The starting design was an 87-residue helical minibinder that laid its second and third helices across a bacterial Rieske domain-containing protein, mostly over loops. Binding was judged here from predicted structures, so every contact and outcome is computed rather than measured.

The target: MTKIKLGPADFAEREMRGYEVGKRNVCIAKIHGRYKGLDDWCNHAGCLLSGGRIEDNMVVCPCHEVGFDMDTGKNETSPGVCDDQPTVSVEVQDGALVVELPDNT

The starting binder: SEEKIKEWLEKNKEELEEKLEEVIKNYKENKLSYRKLREKFNEEFFKLEEKYKKENELSEEDLKIFYKLLFKLRKEMWEKVEEEVEQ

Co-folded model of the target and the binder:
């Protein structure tokens, strides 16, 4: 696992951004004052989750509106149609977002 | 029926594999980003989804089964694409 600095931790509440990090894409949202991360490639059809919206603690994919919990990655709206989203550990260090990702792909 | 959907997917698998080989070739030849590789890969599955919807009945139950089977296929084929581009 490798820690990678992405950018400033300056999100508004419920703001969501996508990041291309090497071979991965990460979706990060600020919900109830906490930064939460998921793999950005929606398991249902491969749209980027960061292009969708936040509903409560869930990201909703823009293409087929499949929703995943931002803490657990659980497929809340369509269980059994595709796997839960992989989670990404996110923290704030010196005013910047830092994620922990596998060393290789 | 799940069996009919499996048969439809199997019937279209060879063409899909040919398209994915072309996706890999374009990635390598044009030095595309890894994100672009994934986007082009996913585009082939969006095309397959649209073809299915045009050729088949669109009952909610059949679509759920179709998406479930398509997810499994996409996951398997992405793993093969990853292995191939790492060489």
């Amino acid at each position: 696992m490798t820690k990678i600095k992405l950018g400033p931790a300056d999100f508004a509440e419920r703001e969501m951004r996508g990041y291309e990090v090497g071979k991965r894409n990460v979706c990060i949202a600020k919900i109830h004052g906490r930064y939460k991360g998921l793999d950005d490639w929606c398991n249902h059809a491969g749209c980027l989750l960061s292009g969708g919206r936040i509903e409560d603690n869930m990201v909703v994919c823009p293409c087929h509106e499949v929703g995943f919990d931002m803490d657990t990655g659980k497929n809340e709206t369509s269980p059994g149609v595709c796997d839960d989203q992989p989670t990404v550990s996110v923290e704030v260090q010196d005013g910047a977002l830092v994620v922990e990702l596998p060393d290789n792909t | 029926s799940e069996e009919k959907i499996k048969e439809w997917l199997e019937k279209n698998k060879e063409e899909l594999e040919e398209k994915l080989e072309e996706v890999i070739k374009n990635y390598k030849e044009n030095k595309l980003s890894y994100r672009k590789l994934r986007e082009k890969f996913n585009e082939e599955f969006f095309k397959l989804e649209e073809k299915y919807k045009k050729e088949n009945e669109l009952s909610e139950e059949d679509l759920k089964i179709f998406y479930k089977l398509l997810f499994k296929l996409r996951k398997e084929m992405w793993e093969k694409v990853e292995e191939e581009v790492e060489q």

Along helix 2, the binder's Tyr34 rested against the target's Lys23, while Arg35, Arg38 and Glu39 gathered around the target's Trp41. Farther along, Asn42 hydrogen-bonded to the backbone of the target's Gly46, Phe46 covered its Ala45, Cys47 and His64, and Glu49 hydrogen-bonded to that histidine.

From helix 3, the binder's Tyr67 and Phe71 lay against the target loops carrying Asn43, His44 and Val81 through Asp83. Arg74 hydrogen-bonded to the target backbone at Asn43 and His44, and Lys75 formed a salt bridge with the target's Asp83.

## Step 1: R35F and F71Y

The short version for R35F with F71Y: better predicted binding. The binder's Arg35 had touched the target's Glu20 and Trp41. Phe35 kept those contacts and added Asn25 and Leu48, plausibly because a flat ring suits the greasy tryptophan and leucine.

On helix 3, Tyr71 sat where phenylalanine had, adding a hydrogen bond to the target's Asp83. The binder's Glu39 slipped away from Trp41. Either change could explain the gain, and both were carried forward.

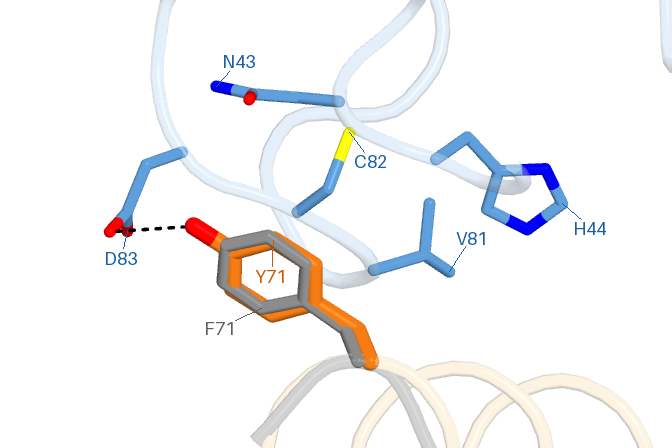
F71Y beside the target's Asn43, Cys82 and Asp83, with the old side chain gray, the new one orange and target residues blue. Throughout, dashed lines are the polar contacts of just the one model drawn; only those that persist from model to model count as bonds in the text.

## Step 2: E39K and K68R

E39K and K68R altered the binder, and its predicted grip tightened. The binder's Lys68 had only grazed the target's Gly80 and Val81, whereas the longer Arg68 settled against Val81. Lys39, like the glutamate before it, hardly reached the target's Trp41. Both changes added or kept positive charge, which may suit a site containing Glu20 and Asp83. The pair joined the running best.

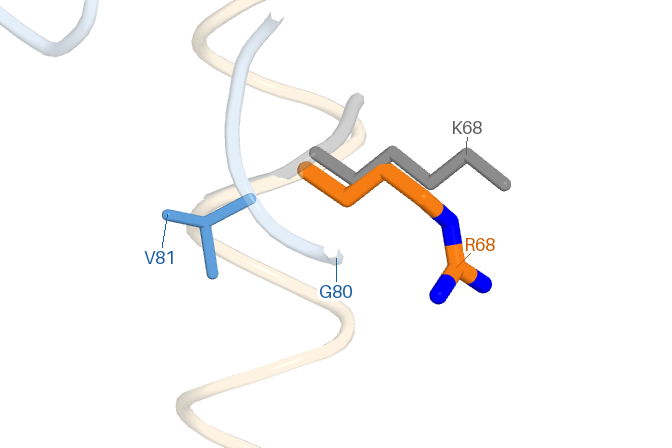
K68R beside the target's Gly80 and Val81.

## Step 3: F46L and E86D

F46L with E86D appeared to improve predicted binding. The binder's Phe46 had spread over the target's Ala45, Cys47, Cys63 and His64, while Leu46 touched only Cys47. Near the end of helix 3, Asp86 made a salt bridge with the target's Lys23, which Glu86 had only brushed. The binder's Lys39 also came to rest against Trp41.

The new charge pair may have outweighed the lost contacts, or leucine may have fitted more comfortably. Both changes were kept, and in this design the binder's Arg68 also formed a salt bridge with the target's Asp83.

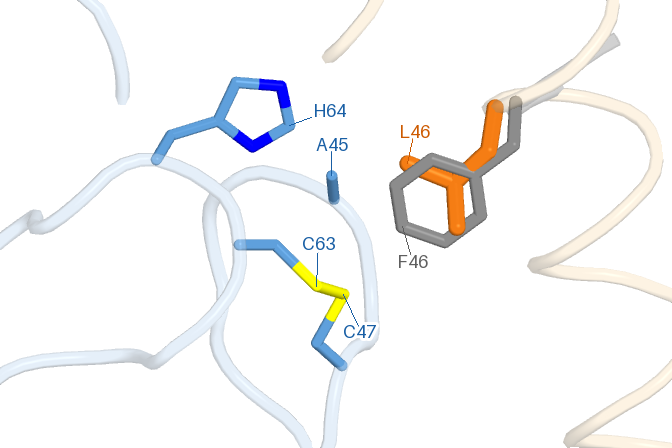
F46L beside the target's Ala45, Cys47, Cys63 and His64.

## Step 4: F35R and R68I

F35R with R68I was a large predicted regression from the running best. Returning the binder's position 35 to arginine gave up the target's Asn25 and Leu48. Ile68 still touched the target's Val81, which the binder's Tyr67 now left, but had no charge to offer Asp83. The binder's Lys75 took over that salt bridge, apparently without making up the loss.

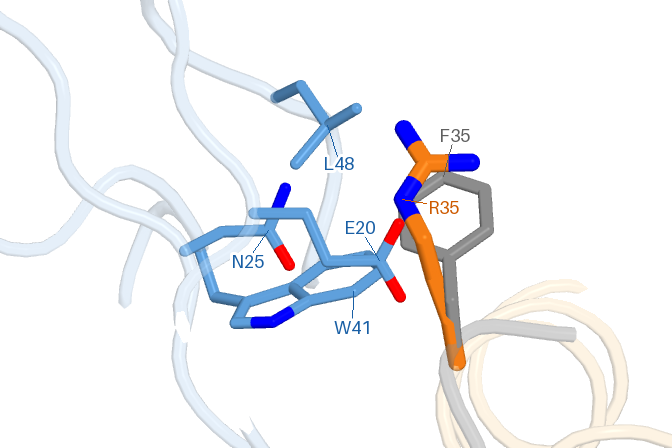
F35R beside the target's Glu20, Asn25, Trp41 and Leu48.

## Step 5: F35I and K64S

The short version for F35I with K64S: much worse predicted binding. Ile35 was hydrophobic, yet it missed the target's Asn25 and Leu48 just as arginine had, suggesting that the ring's shape matters too. The binder's position 64 only skimmed the target's Val81 before and after, while its Leu46 lost contact with Cys47.

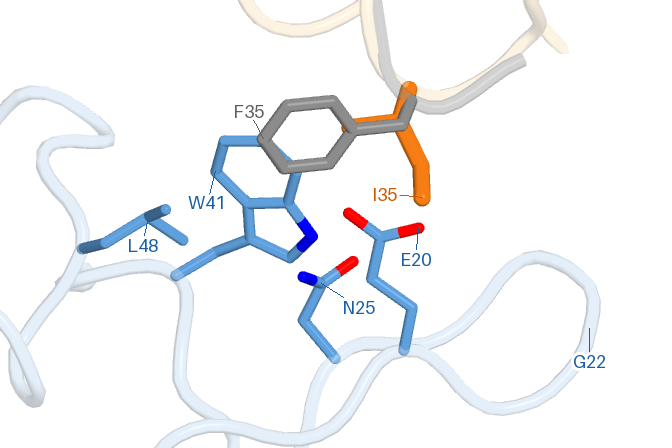
F35I beside the target's Glu20, Asn25, Trp41 and Leu48.

## Step 6: R38A and K39A

With R38A and K39A, the binder's modelled grip loosened sharply. Both long side chains had lain against the target's Trp41. Ala38 still touched it, but Ala39 scarcely did. Arginine and lysine can offer an aromatic ring both a hydrocarbon stem and a positive charge, and a methyl group is probably a poor substitute.

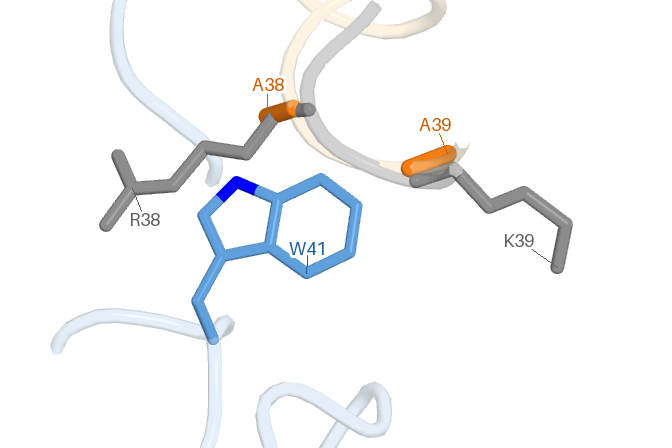
R38A and K39A beside the target's Trp41.

## Step 7: Y67L and R68S

Y67L with R68S appeared to impair predicted binding severely. The binder's Tyr67 had spanned the target's His44, His64 and Val81, but Leu67 merely brushed His64. Ser68 made no lasting contact, giving up Val81 and the salt bridge to Asp83.

The binder's Tyr71 traded its packing against Asp83 for His44, and Lys75 hydrogen-bonded to the target's Asn43. Even so, the shorter side chains seem to have left too much of these loops uncovered.

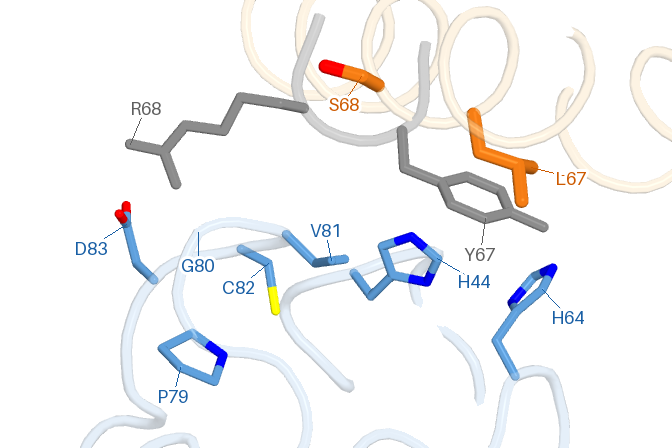
Y67L and R68S beside the target's His44, His64, Val81 and Asp83.

## Step 8: K39Q and L46V

Against the running best, K39Q with L46V was a steep predicted setback. The binder's Gln39 largely let go of the target's Trp41. Val46 lost the target's Cys47 and only grazed Ala45. Valine is shorter than leucine and less comfortable in a helix, and either trait might have hurt. The binder's Lys75 regained its salt bridge with Asp83.

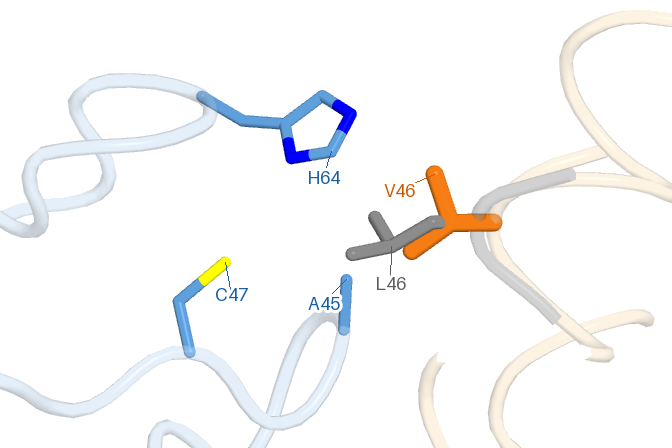
L46V beside the target's Ala45, Cys47 and His64.

## Step 9: E49D and K64R

The short version for E49D with K64R: worse predicted binding. The binder's Glu49 had both hydrogen-bonded to the target's His64 and leaned against it. Asp49, a carbon shorter, kept only the bond. The binder's Arg64 stayed as marginal to the target's Val81 as lysine had been, so the lost packing is the more visible explanation.

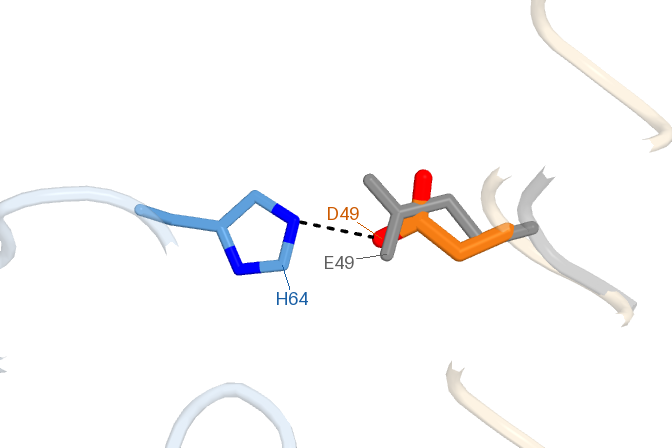
E49D beside the target's His64.

## Step 10: R38M and E49N

R38M and E49N left the binder with a far looser predicted grip. Met38 still lay against the target's Trp41, though without arginine's charge. Asn49 lost the hydrogen bond to the target's His64 and hardly touched it.

The binder's Tyr67 also left His64, and Arg74 lost its bond to the His44 backbone, although Leu46 picked up Ala45. A weakened hold on the target's histidines may account for part of the drop.

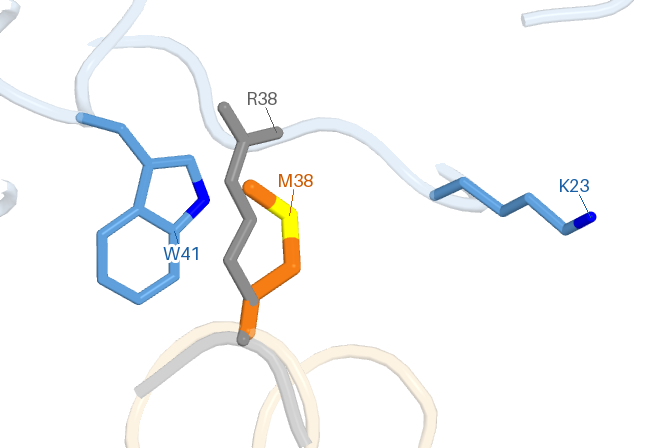
R38M beside the target's Lys23 and Trp41.

## Step 11: K39E and K75D

K39E with K75D appeared to weaken predicted binding greatly. The binder's Glu39 fell back from the target's Trp41, Asp75 lost even lysine's faint contact with the target's Asp83, and the binder's Arg74 came off Ala45. Both changes turned positive charges negative, so repulsion from the target's acidic residues is a reasonable guess.

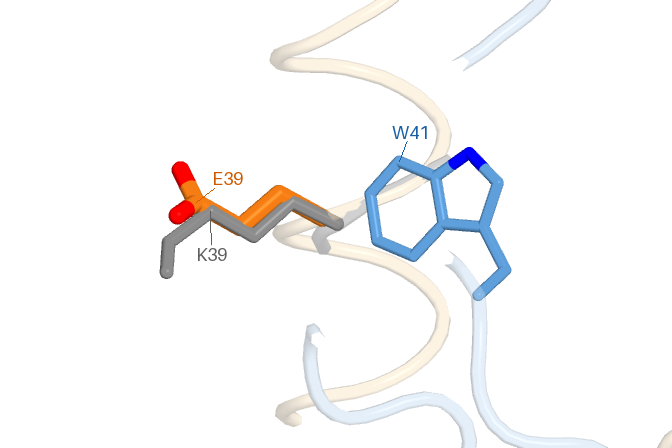
K39E beside the target's Trp41.

## Step 12: Y34Q and Y71V

Y34Q with Y71V was a predicted regression from the running best. The binder's Gln34 barely reached the target's Lys23, where tyrosine had offered a ring to lean on. Val71 kept the target's Cys82 and found His44, but lost Asn43 and Asp83, hydrogen bond included.

The binder's Lys39 and Leu46 also lost their packing, while Lys75 paired with Asp83. The contacts do not explain why so many losses cost less than subtler changes had.

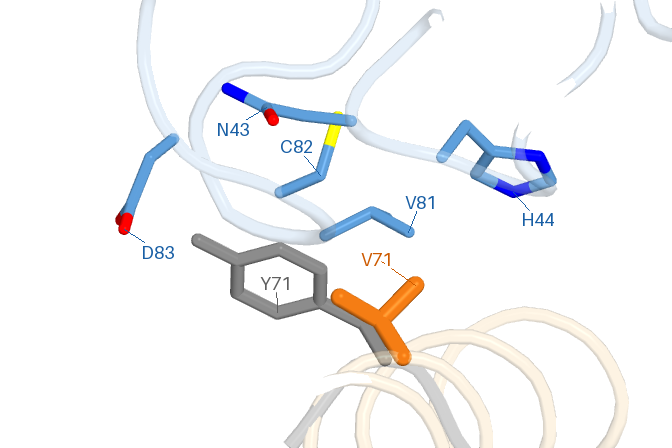
Y71V beside the target's Asn43, His44, Cys82 and Asp83.

## Step 13: F35R and Y71F

The short version for F35R with Y71F: far worse predicted binding. This undid step 1. The binder's Arg35 again missed the target's Asn25 and Leu48, and Phe71 lacked the hydroxyl that had bonded to Asp83.

The binder's Lys39, Leu46 and Tyr67 lost contacts as well, while Lys64 reached the target's Val81 and Lys75 paired with Asp83. The later gains evidently could not stand in for the first pair of changes.

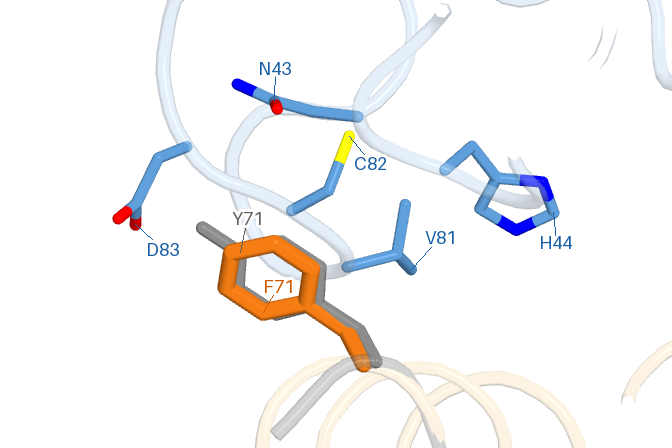
Y71F beside the target's Asn43, Cys82 and Asp83.

## Step 14: R68K and Y71F

The binder was altered by R68K and Y71F, and its modelled grip slackened greatly. Lys68 only skimmed the target's Gly80 and Val81 and made no salt bridge. Phe71 kept its packing but lost its hydrogen bond. Two conservative swaps thus removed both polar links to the target's Asp83, and a returning salt bridge from the binder's Lys75 did not seem to replace them.

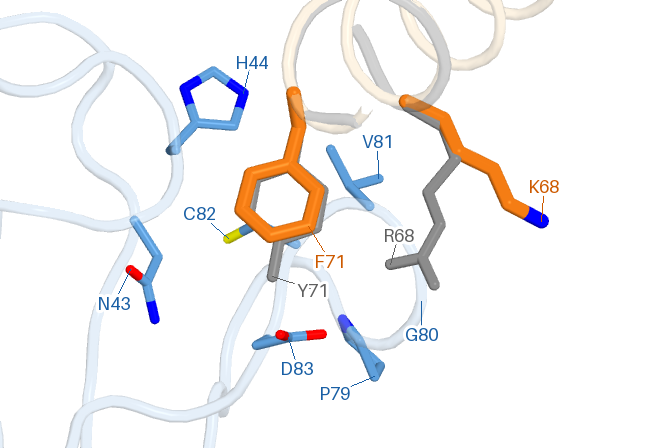
Y71F and R68K beside the target's Asn43, Val81, Cys82 and Asp83.

## Step 15: F35R and R68K

F35R with R68K appeared to impair predicted binding heavily. The binder's Arg35 gave up the target's Asn25 and Leu48, while Lys68 drew back from Val81 and Asp83, leaving the salt bridge to Lys75. Tyr71 kept its hydrogen bond this time, which suggests that bond alone could not sustain the improvement.

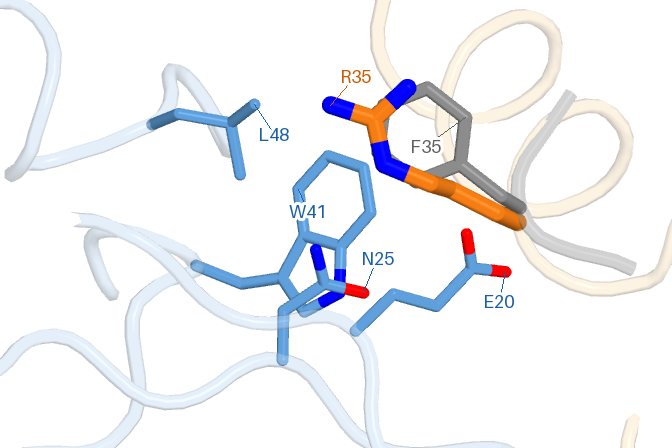
F35R beside the target's Glu20, Asn25, Trp41 and Leu48.

## Step 16: Y34I and K39L

Compared with the running best, Y34I with K39L was a major predicted decline. The binder's Ile34 still touched the target's Lys23, and Leu39 still touched Trp41. Elsewhere, the binder's Tyr67 left the target's His64 and Lys64 gained Val81.

These small shifts explain little. One possibility is that both spots prefer a positive charge against an aromatic ring, a pairing that each change removed.

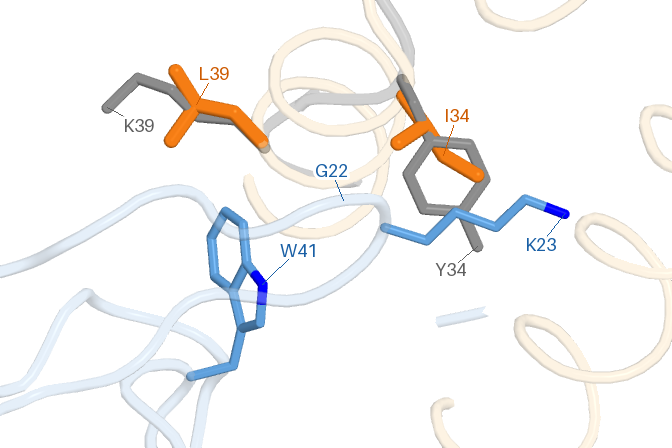
Y34I and K39L beside the target's Lys23 and Trp41.

## Step 17: K39R and N42Y

The short version for K39R with N42Y: predicted binding fell steeply. The binder's Arg39 kept the charge but hardly met the target's Trp41. Tyr42 spread over the target's Trp41, Ala45 and Gly46, at the price of asparagine's hydrogen bond to the Gly46 backbone.

The binder's Leu46 and Arg74 lost their packing against Cys47 and Ala45, though Lys75 paired with Asp83. The bulky ring may have crowded the middle of the interface.

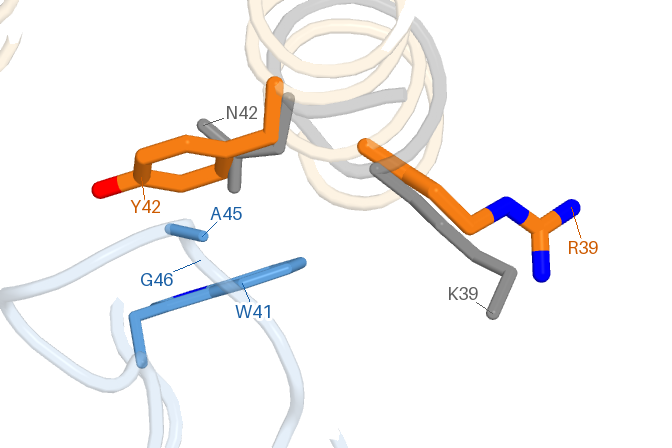
N42Y and K39R beside the target's Trp41, Ala45 and Gly46.

## Step 18: E49D and R68M

E49D and R68M loosened the binder's predicted grip. Asp49 again held its hydrogen bond to the target's His64 without packing against it. Met68 lost the salt bridge to Asp83 but lay along the target's Gly80, Val81 and Cys82, and the binder's Lys64 also reached Val81. That extra coverage may be why the loss was milder than in steps that put isoleucine, serine or lysine at position 68.

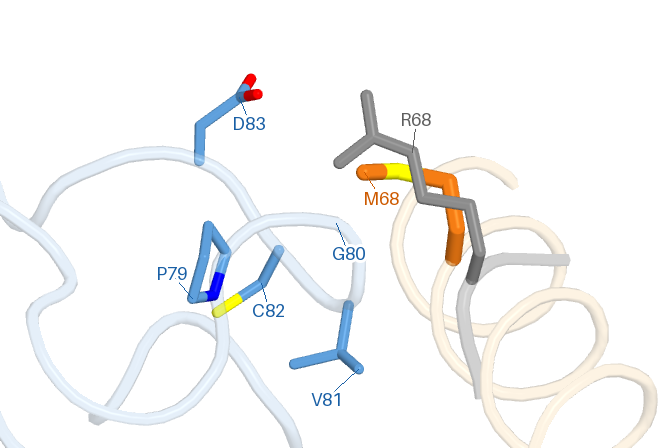
R68M beside the target's Gly80, Val81, Cys82 and Asp83.

## The best design and what the target wants

The best design was the one from step 3, carrying R35F, E39K, F46L, K68R, F71Y and E86D. Its interface was confidently modelled, and it was predicted to bind far better than the start.

Its sequence: SEEKIKEWLEKNKEELEEKLEEVIKNYKENKLSYFKLRKKFNEEFLKLEEKYKKENELSEEDLKIFYRLLYKLRKEMWEKVEEEVDQ

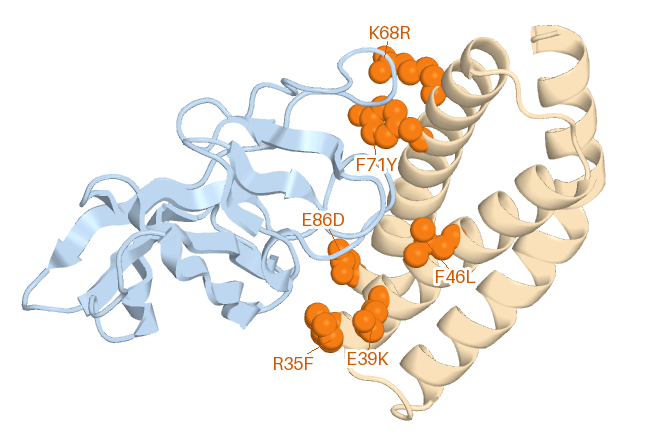
The whole final complex, with the target pale blue, the binder pale orange and the side chains that differ from the start as orange spheres.

Because changes always came in pairs, each position's role is an inference. On the binder's helix 2, the predictions favor phenylalanine at 35, reaching across the target's Trp41 to Leu48, with Arg38 and Lys39 alongside the tryptophan. They favor Asn42 for the backbone of the target's Gly46, leucine at 46 for Cys47, and a full-length glutamate at 49 for His64. The target's Lys23 is best served by the binder's Tyr34 and, from helix 3, Asp86.

Elsewhere on helix 3, the predictions favor Tyr67 across the target's histidines and Val81, with Arg68 and Tyr71 both holding Asp83. The binder's Arg74, never varied, supplies bonds to the target backbone at Asn43 and His44.

The predictions argue against shortening these side chains, placing a bulky ring at 42, putting acids at 39 and 75, or relying on Lys75 to hold Asp83. Above all, they favor specific shapes over lookalikes: designs with isoleucine at 35, arginine at 39, lysine at 68 or phenylalanine at 71 all fell well short of the best.